# Reading a nanobody interface on an EthD domain protein

The surface this nanobody covers is a helical face and the neighboring strand edge of an EthD domain-containing protein from Paraburkholderia. All structures and binding outcomes here come from computer prediction, and none is an experimental measurement.

Target sequence: MSHIASPTVYVTYEGAPADRFDRSYYVEHHLPLVMRAWQQYGLESVAAFFPPLTHVGTLVICECRFRDEAAIDTAFGSQEAAAVMADVPRFTDLAPTRLRITLL

Starting nanobody: QVKLQQSGGGLVQPGGSLRLSCAASESISDAIFLGWYRQAPGNQRELVATIDKYDGIEYADSVKGRFTISRDNAKNTVYLQMNNLEPGDTAVYYCNLIRYKSVVVVTAYWGQGTQVTVSS

Structure prediction before any mutation:
């Protein structure tokens, strides 16, 4: 039931320490926007992580947990996906990368 | 874990009214969004109404002027008043809460669903 592996998408932003990323906007505005856009399709939670960075690497990781595999496809193919992507320039000039984790 | 207990609903004739209630096991005052969604057989779950912590409200076009969302923070309850019901409003209605679980984690909670049937 609740401990069957939840499919997870990791959204990452790669760059250098000086690249613009507005962490406060991301947490206070973008994460709620993502939840509101995709909860109806099975998005259960979003979590942000800010790894320490001293050179080129990963600035931000967002862990997106979904109810099931079909929920991921429905959310990313939805009309609401356009609004999620349109918000990205508000906090960064970096492009997001999606890593879909399939567990066996 | 926040539990959402739904009540209200049932069978009504076209033009009738129903009020749905959703009581939360924890405070709703800090919720980012409270909302109502619905799902008819064979359809995707769709937004009906939301209310944010600053009392900003959004309605689906199909229900504007007929449905009203409200909340009572003292009772930890969100409501959906549904007037002038039409057969197209027949669906299972779900209440929903989005909140911060921590500074950087946002989580959604859903009620169990309440059937609304509008006979034609």

Residues are numbered sequentially along each chain, not by an antibody scheme.

At the start, the binder's CDR3 residues V104 to A108 run along the target strand from A48 to E44, pairing backbone to backbone. On the helical face, the binder's I32 and F33 rest on target P32, T50 and E58 engage target R36, Y37 and N96 hydrogen-bond to target Q39, and Y100 to the backbone of target V27. Each variant is made from, and compared with, the best design so far, called the incumbent.

## N96V

Q: What does N96V, at the base of CDR3, do?

A: It is predicted to destabilize the complex severely. The asparagine hydrogen-bonds to target Q39, whereas the variant cannot be placed reliably on the target. Valine has no polar side-chain group, so losing that bond is a plausible cause.

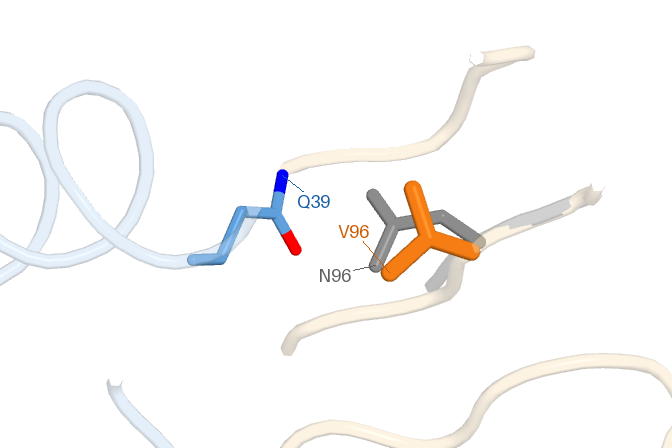
N96V laid onto the earlier design's pose near target Q39, with the old side chain gray, the new one orange and target residues blue. Throughout, dashed lines are the polar contacts of just the one model drawn; the text counts only contacts that most of the models share.

## I32Y and Y100D

Q: How does the binder fare with I32Y in CDR1 and Y100D in CDR3?

A: The predicted loss is large. Before, I32 lies against target P32 and Y100 bonds to the backbone of target V27. Afterward, the binding position is uncertain. One side chain grows while the other shrinks and gains a charge, and this variant cannot separate their effects.

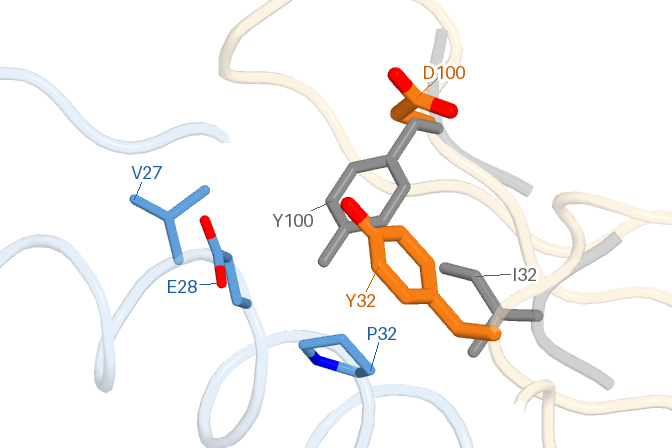
I32Y and Y100D with target V27, E28 and P32.

## Y100G

Q: What follows from Y100G alone?

A: The modelled interface deteriorates sharply, and no dependable pose emerges. Glycine removes both the ring and the hydroxyl that reaches target V27, and it may also loosen the loop.

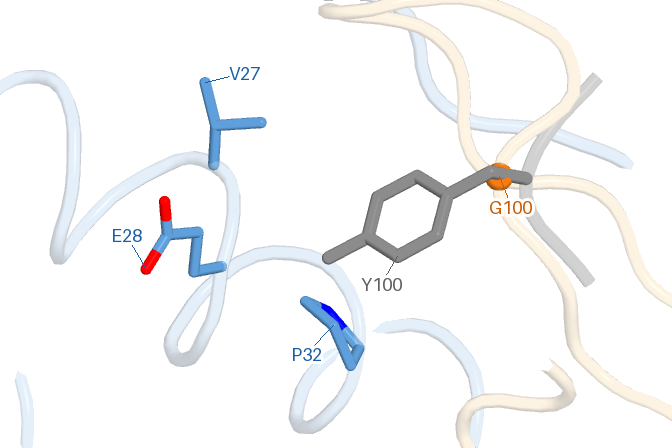
Y100G with target V27, E28 and P32.

## V106I

Q: What is the effect of V106I, midway along the CDR3 strand?

A: It brings a predicted loss. Isoleucine keeps valine's contacts with target L31, M35 and V46, including the backbone bond to V46, and also reaches P32. Elsewhere, binder F33 leaves target P32, T50 loses its bond to target R36, and W110 leaves target Q40. The extra bulk may nudge the binder off these contacts.

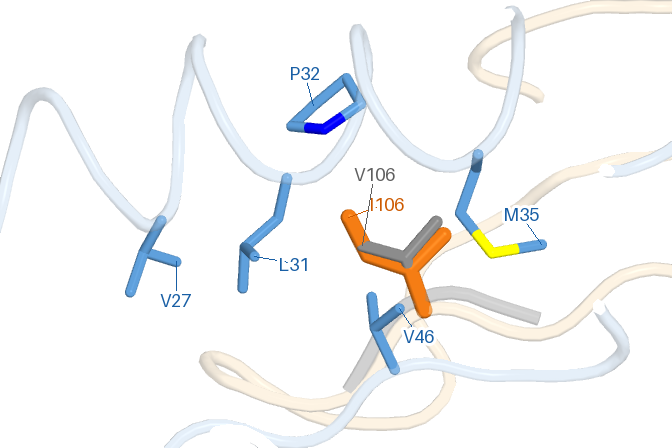
V106I with target V27, L31, P32, M35 and V46.

## N96R and A108R

Q: What happens when CDR3 takes both N96R and A108R?

A: The pair is predicted to destabilize the complex greatly. N96 bonds to target Q39 and A108 pairs with the backbone of target E44, but the variant has no trustworthy pose. Long, charged arginines may crowd these sites, though either mutation could be responsible.

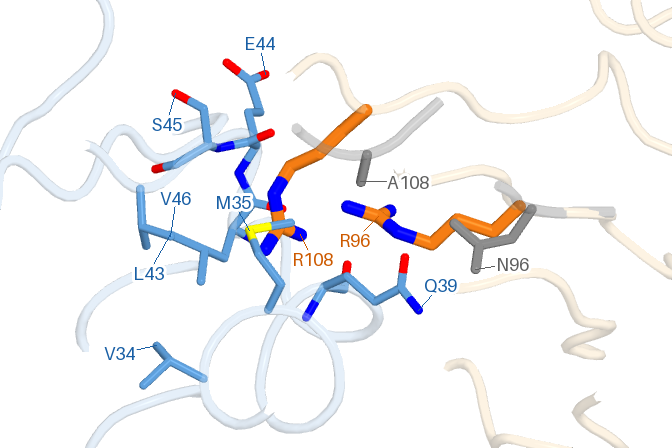
A108R and N96R laid onto the earlier design's pose, with target V34, M35, Q39 and L43 to V46.

## V105I

Q: How does V105I, in the CDR3 strand, compare?

A: Predicted binding is essentially unchanged, and the starting design remains the incumbent. Either side chain rests against target A47, so the site seems to have room for another carbon. Binder F33 loses touch with target P32 at no evident cost.

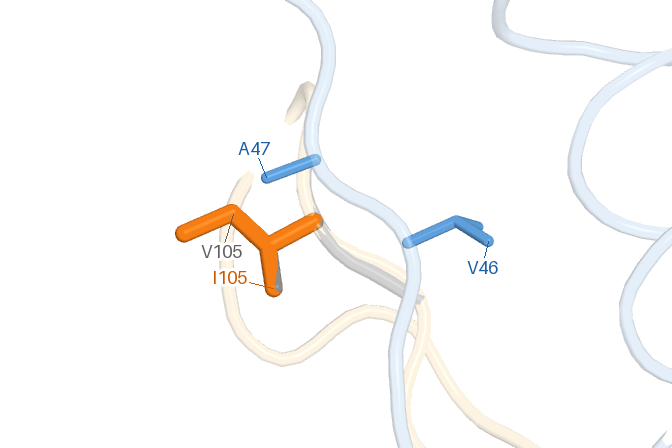
V105I with target V46 and A47.

## A108G

Q: What does A108G, late in CDR3, do?

A: It is predicted to stabilize the complex, and this variant becomes the incumbent. The backbone bond to target E44 persists, while binder W110 loses contact with target Q40. These contacts do not explain the gain. Perhaps removing the methyl group lets the strand settle more comfortably.

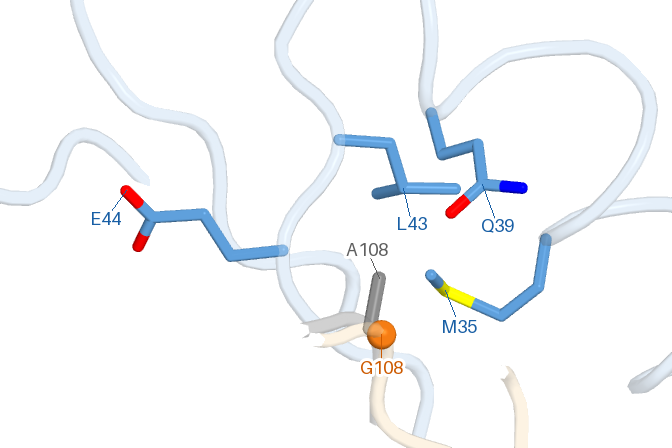
A108G with target M35, Q39, L43 and E44.

## V106I with G108

Q: How does V106I fare in the design carrying G108?

A: The prediction is about level with the incumbent, so valine stays. Isoleucine again adds target P32 to the contacts with L31, M35 and V46, this time without losses elsewhere. Its cost appears to depend on the surrounding sequence, and it helps in neither setting.

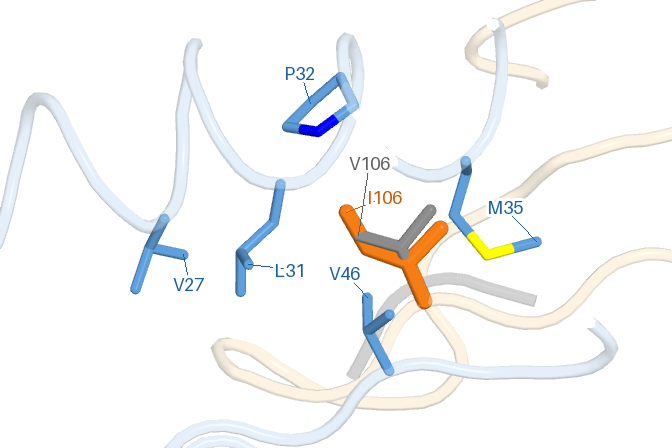
V106I with target V27, L31, P32, M35 and V46.

## Y100D

Q: What does Y100D do without I32Y?

A: The result is a large predicted loss, with no well-defined pose. Aspartate is probably too short to replace tyrosine's bond to target V27, and nearby target E28 may repel it. This mutation could account for the earlier pair's result, leaving the effect of I32Y unknown.

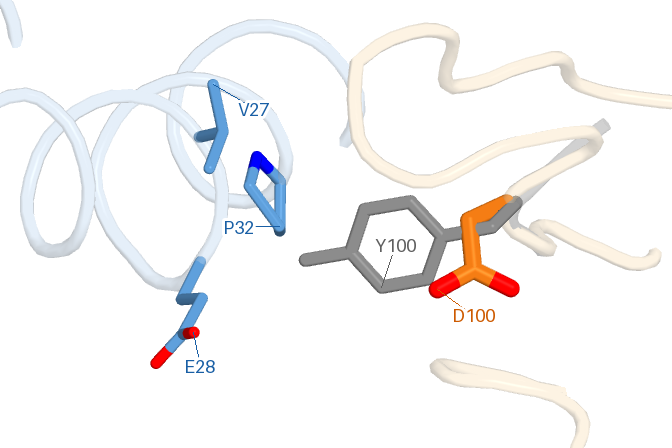
Y100D with target V27, E28 and P32.

## V104T and T107V

Q: What comes of combining V104T and T107V in the CDR3 strand?

A: The modelled interface improves, and both mutations join G108 in the incumbent. T104 keeps valine's packing and backbone pairing with target A48, adds a side-chain hydrogen bond to that residue's backbone, and touches target V27. V107 only grazes target M35, E44 and S45, where threonine sat against S45. The new bond is an appealing explanation, but neither mutation is tested alone.

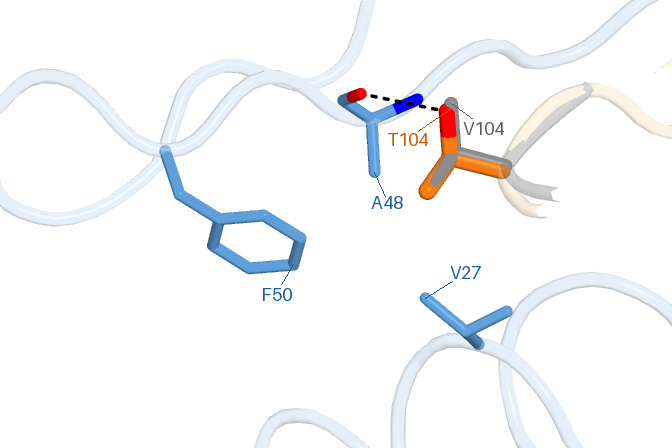
V104T with target V27, A48 and F50.

## Y100S and V107M

Q: How do Y100S and V107M fare together in CDR3?

A: The modelled interface deteriorates badly. M107 sits more firmly against target S45 than valine does, but S100 has no lasting contact with the target. Serine's hydroxyl likely cannot reach V27 as tyrosine's does. That fits the other changes at position 100, although methionine may share the blame.

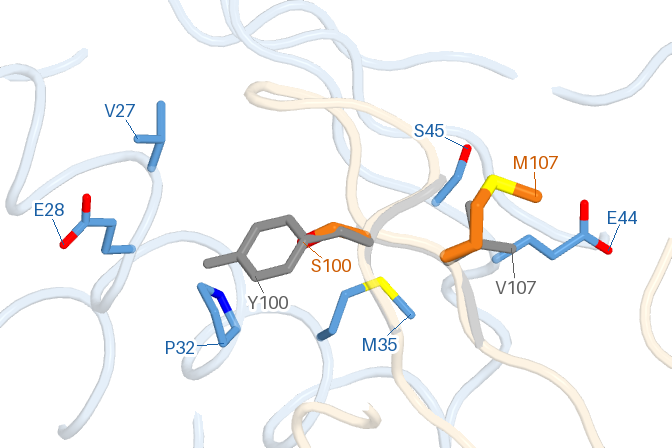
V107M and Y100S with target V27, E28, P32, M35, E44 and S45.

## Y100M

Q: What is the outcome of Y100M?

A: It is predicted to destabilize the complex heavily. Methionine merely brushes target V27 and loses the hydrogen bond, and a new contact between binder V106 and target P32 does not compensate. A long, flexible, nonpolar chain seems a poor substitute for tyrosine.

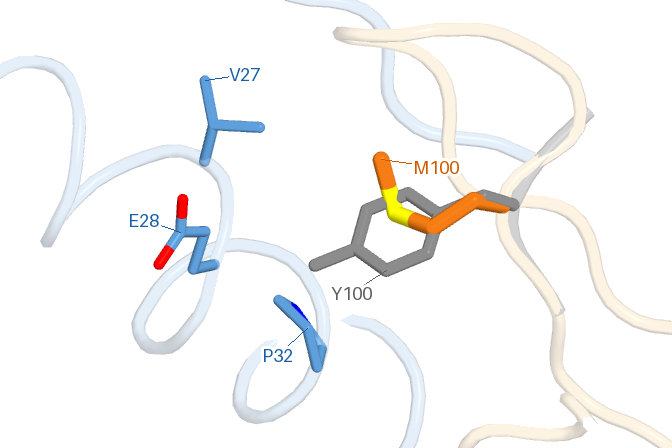
Y100M with target V27, E28 and P32.

## Y100F

Q: What is the outcome of Y100F?

A: There is a predicted loss, milder than with methionine. The ring lies against target V27 and E28, and binder V107 settles onto target S45, but the bond to V27 is gone. Since phenylalanine is tyrosine without its hydroxyl, the comparison suggests that both ring and hydroxyl contribute.

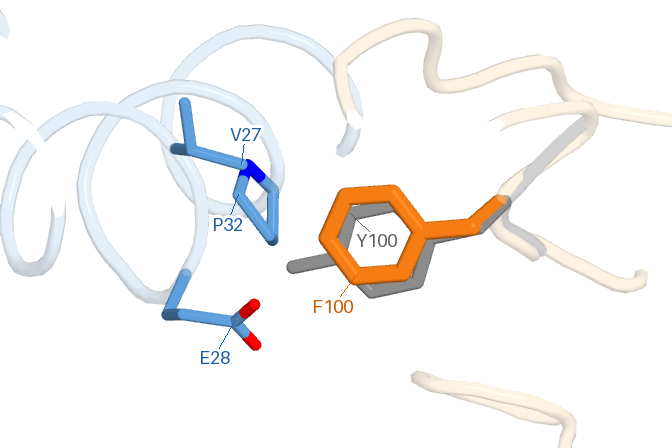
Y100F with target V27, E28 and P32.

## N96S

Q: What does N96S do at the base of CDR3?

A: It yields a predicted gain and is carried into the incumbent. Serine keeps the hydrogen bond to target Q39, and the backbone of binder Y109 now bonds to Q39 too. The shorter polar side chain may leave the glutamine room to reach this additional partner.

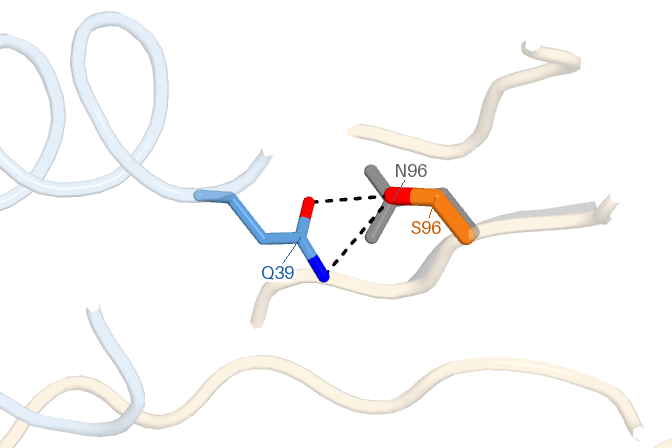
N96S with target Q39.

## Y109Q

Q: How does the complex respond to Y109Q at the end of CDR3?

A: The modelled interface deteriorates greatly. The pose shifts, the backbone bond to target Q39 disappears, and Q109 finds no consistent partner on the target. Glutamine has the same backbone atoms, so the effect is probably indirect: the tyrosine ring may help hold CDR3 in shape.

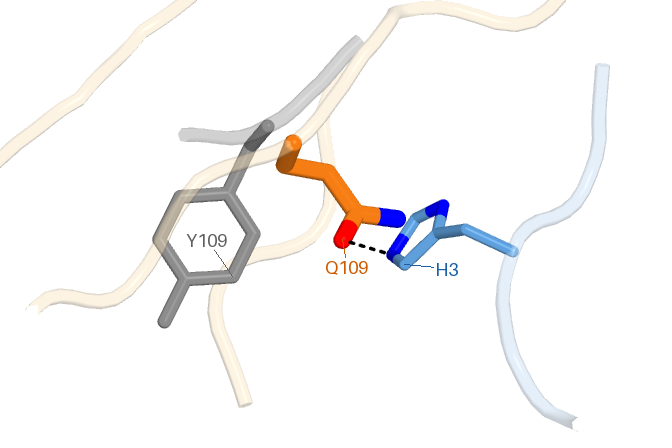
Y109Q with the old binder laid onto the new pose, showing target H3.

## S96F

Q: What does S96F do at the base of CDR3?

A: The predicted loss is severe, and serine stays. The variant cannot be positioned with confidence. Phenylalanine is bulky and cannot make serine's bond to target Q39. Together with the valine and arginine variants, this points to a site suited to small polar residues.

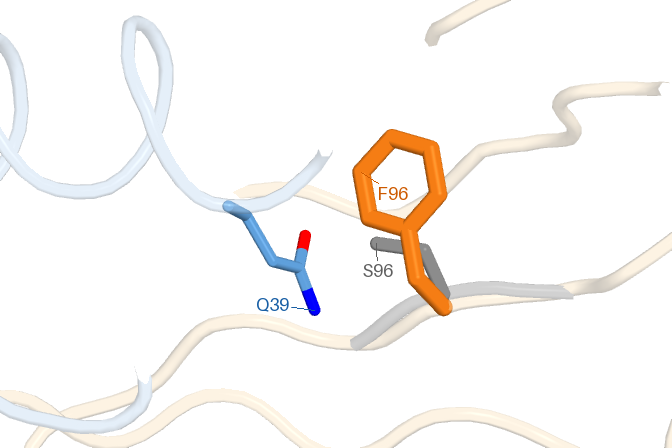
S96F laid onto the earlier design's pose near target Q39.

## N96S, V104T, T107V and A108G together

The best design overall carries these four mutations. It shows a large predicted gain over the start, and its interface is modelled with confidence.

Final nanobody: QVKLQQSGGGLVQPGGSLRLSCAASESISDAIFLGWYRQAPGNQRELVATIDKYDGIEYADSVKGRFTISRDNAKNTVYLQMNNLEPGDTAVYYCSLIRYKSVTVVVGYWGQGTQVTVSS

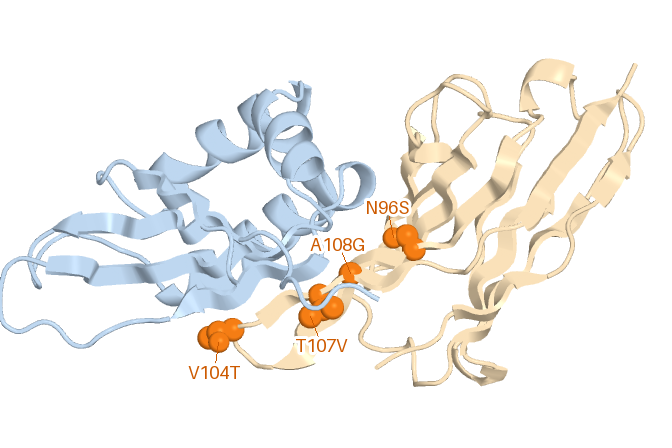
The whole final complex, with the target pale blue, the binder pale orange and side chains that differ from the start as orange spheres.

## What this target wants from a binder

The predictions favor a CDR3 that pairs with the target's strand at E44, V46 and A48. Along it, they favor glycine at binder position 108 and valine at 106, facing target L31 and M35. T104 with V107 is favored as a pair, and position 105 accepts valine or isoleucine.

On the helical face, they favor tyrosine at binder position 100, reaching the backbone of target V27, and a small hydrogen-bonding residue at 96, preferably serine, facing target Q39. Tyrosine at 109 is preferred to glutamine.

The final model also places binder I32 and F33 on target P32, T50 in a hydrogen bond and E58 in a salt bridge with target R36, I98 against target M35, R36 and Q39, and Y37 and W110 against target Q40. None of these binder residues is mutated alone, so their individual importance is untested.

The predictions argue against replacing Y100, even with phenylalanine, against nonpolar or bulky residues at 96, and against arginines at 96 and 108 together. Extra bulk at 106 adds a contact without any predicted benefit.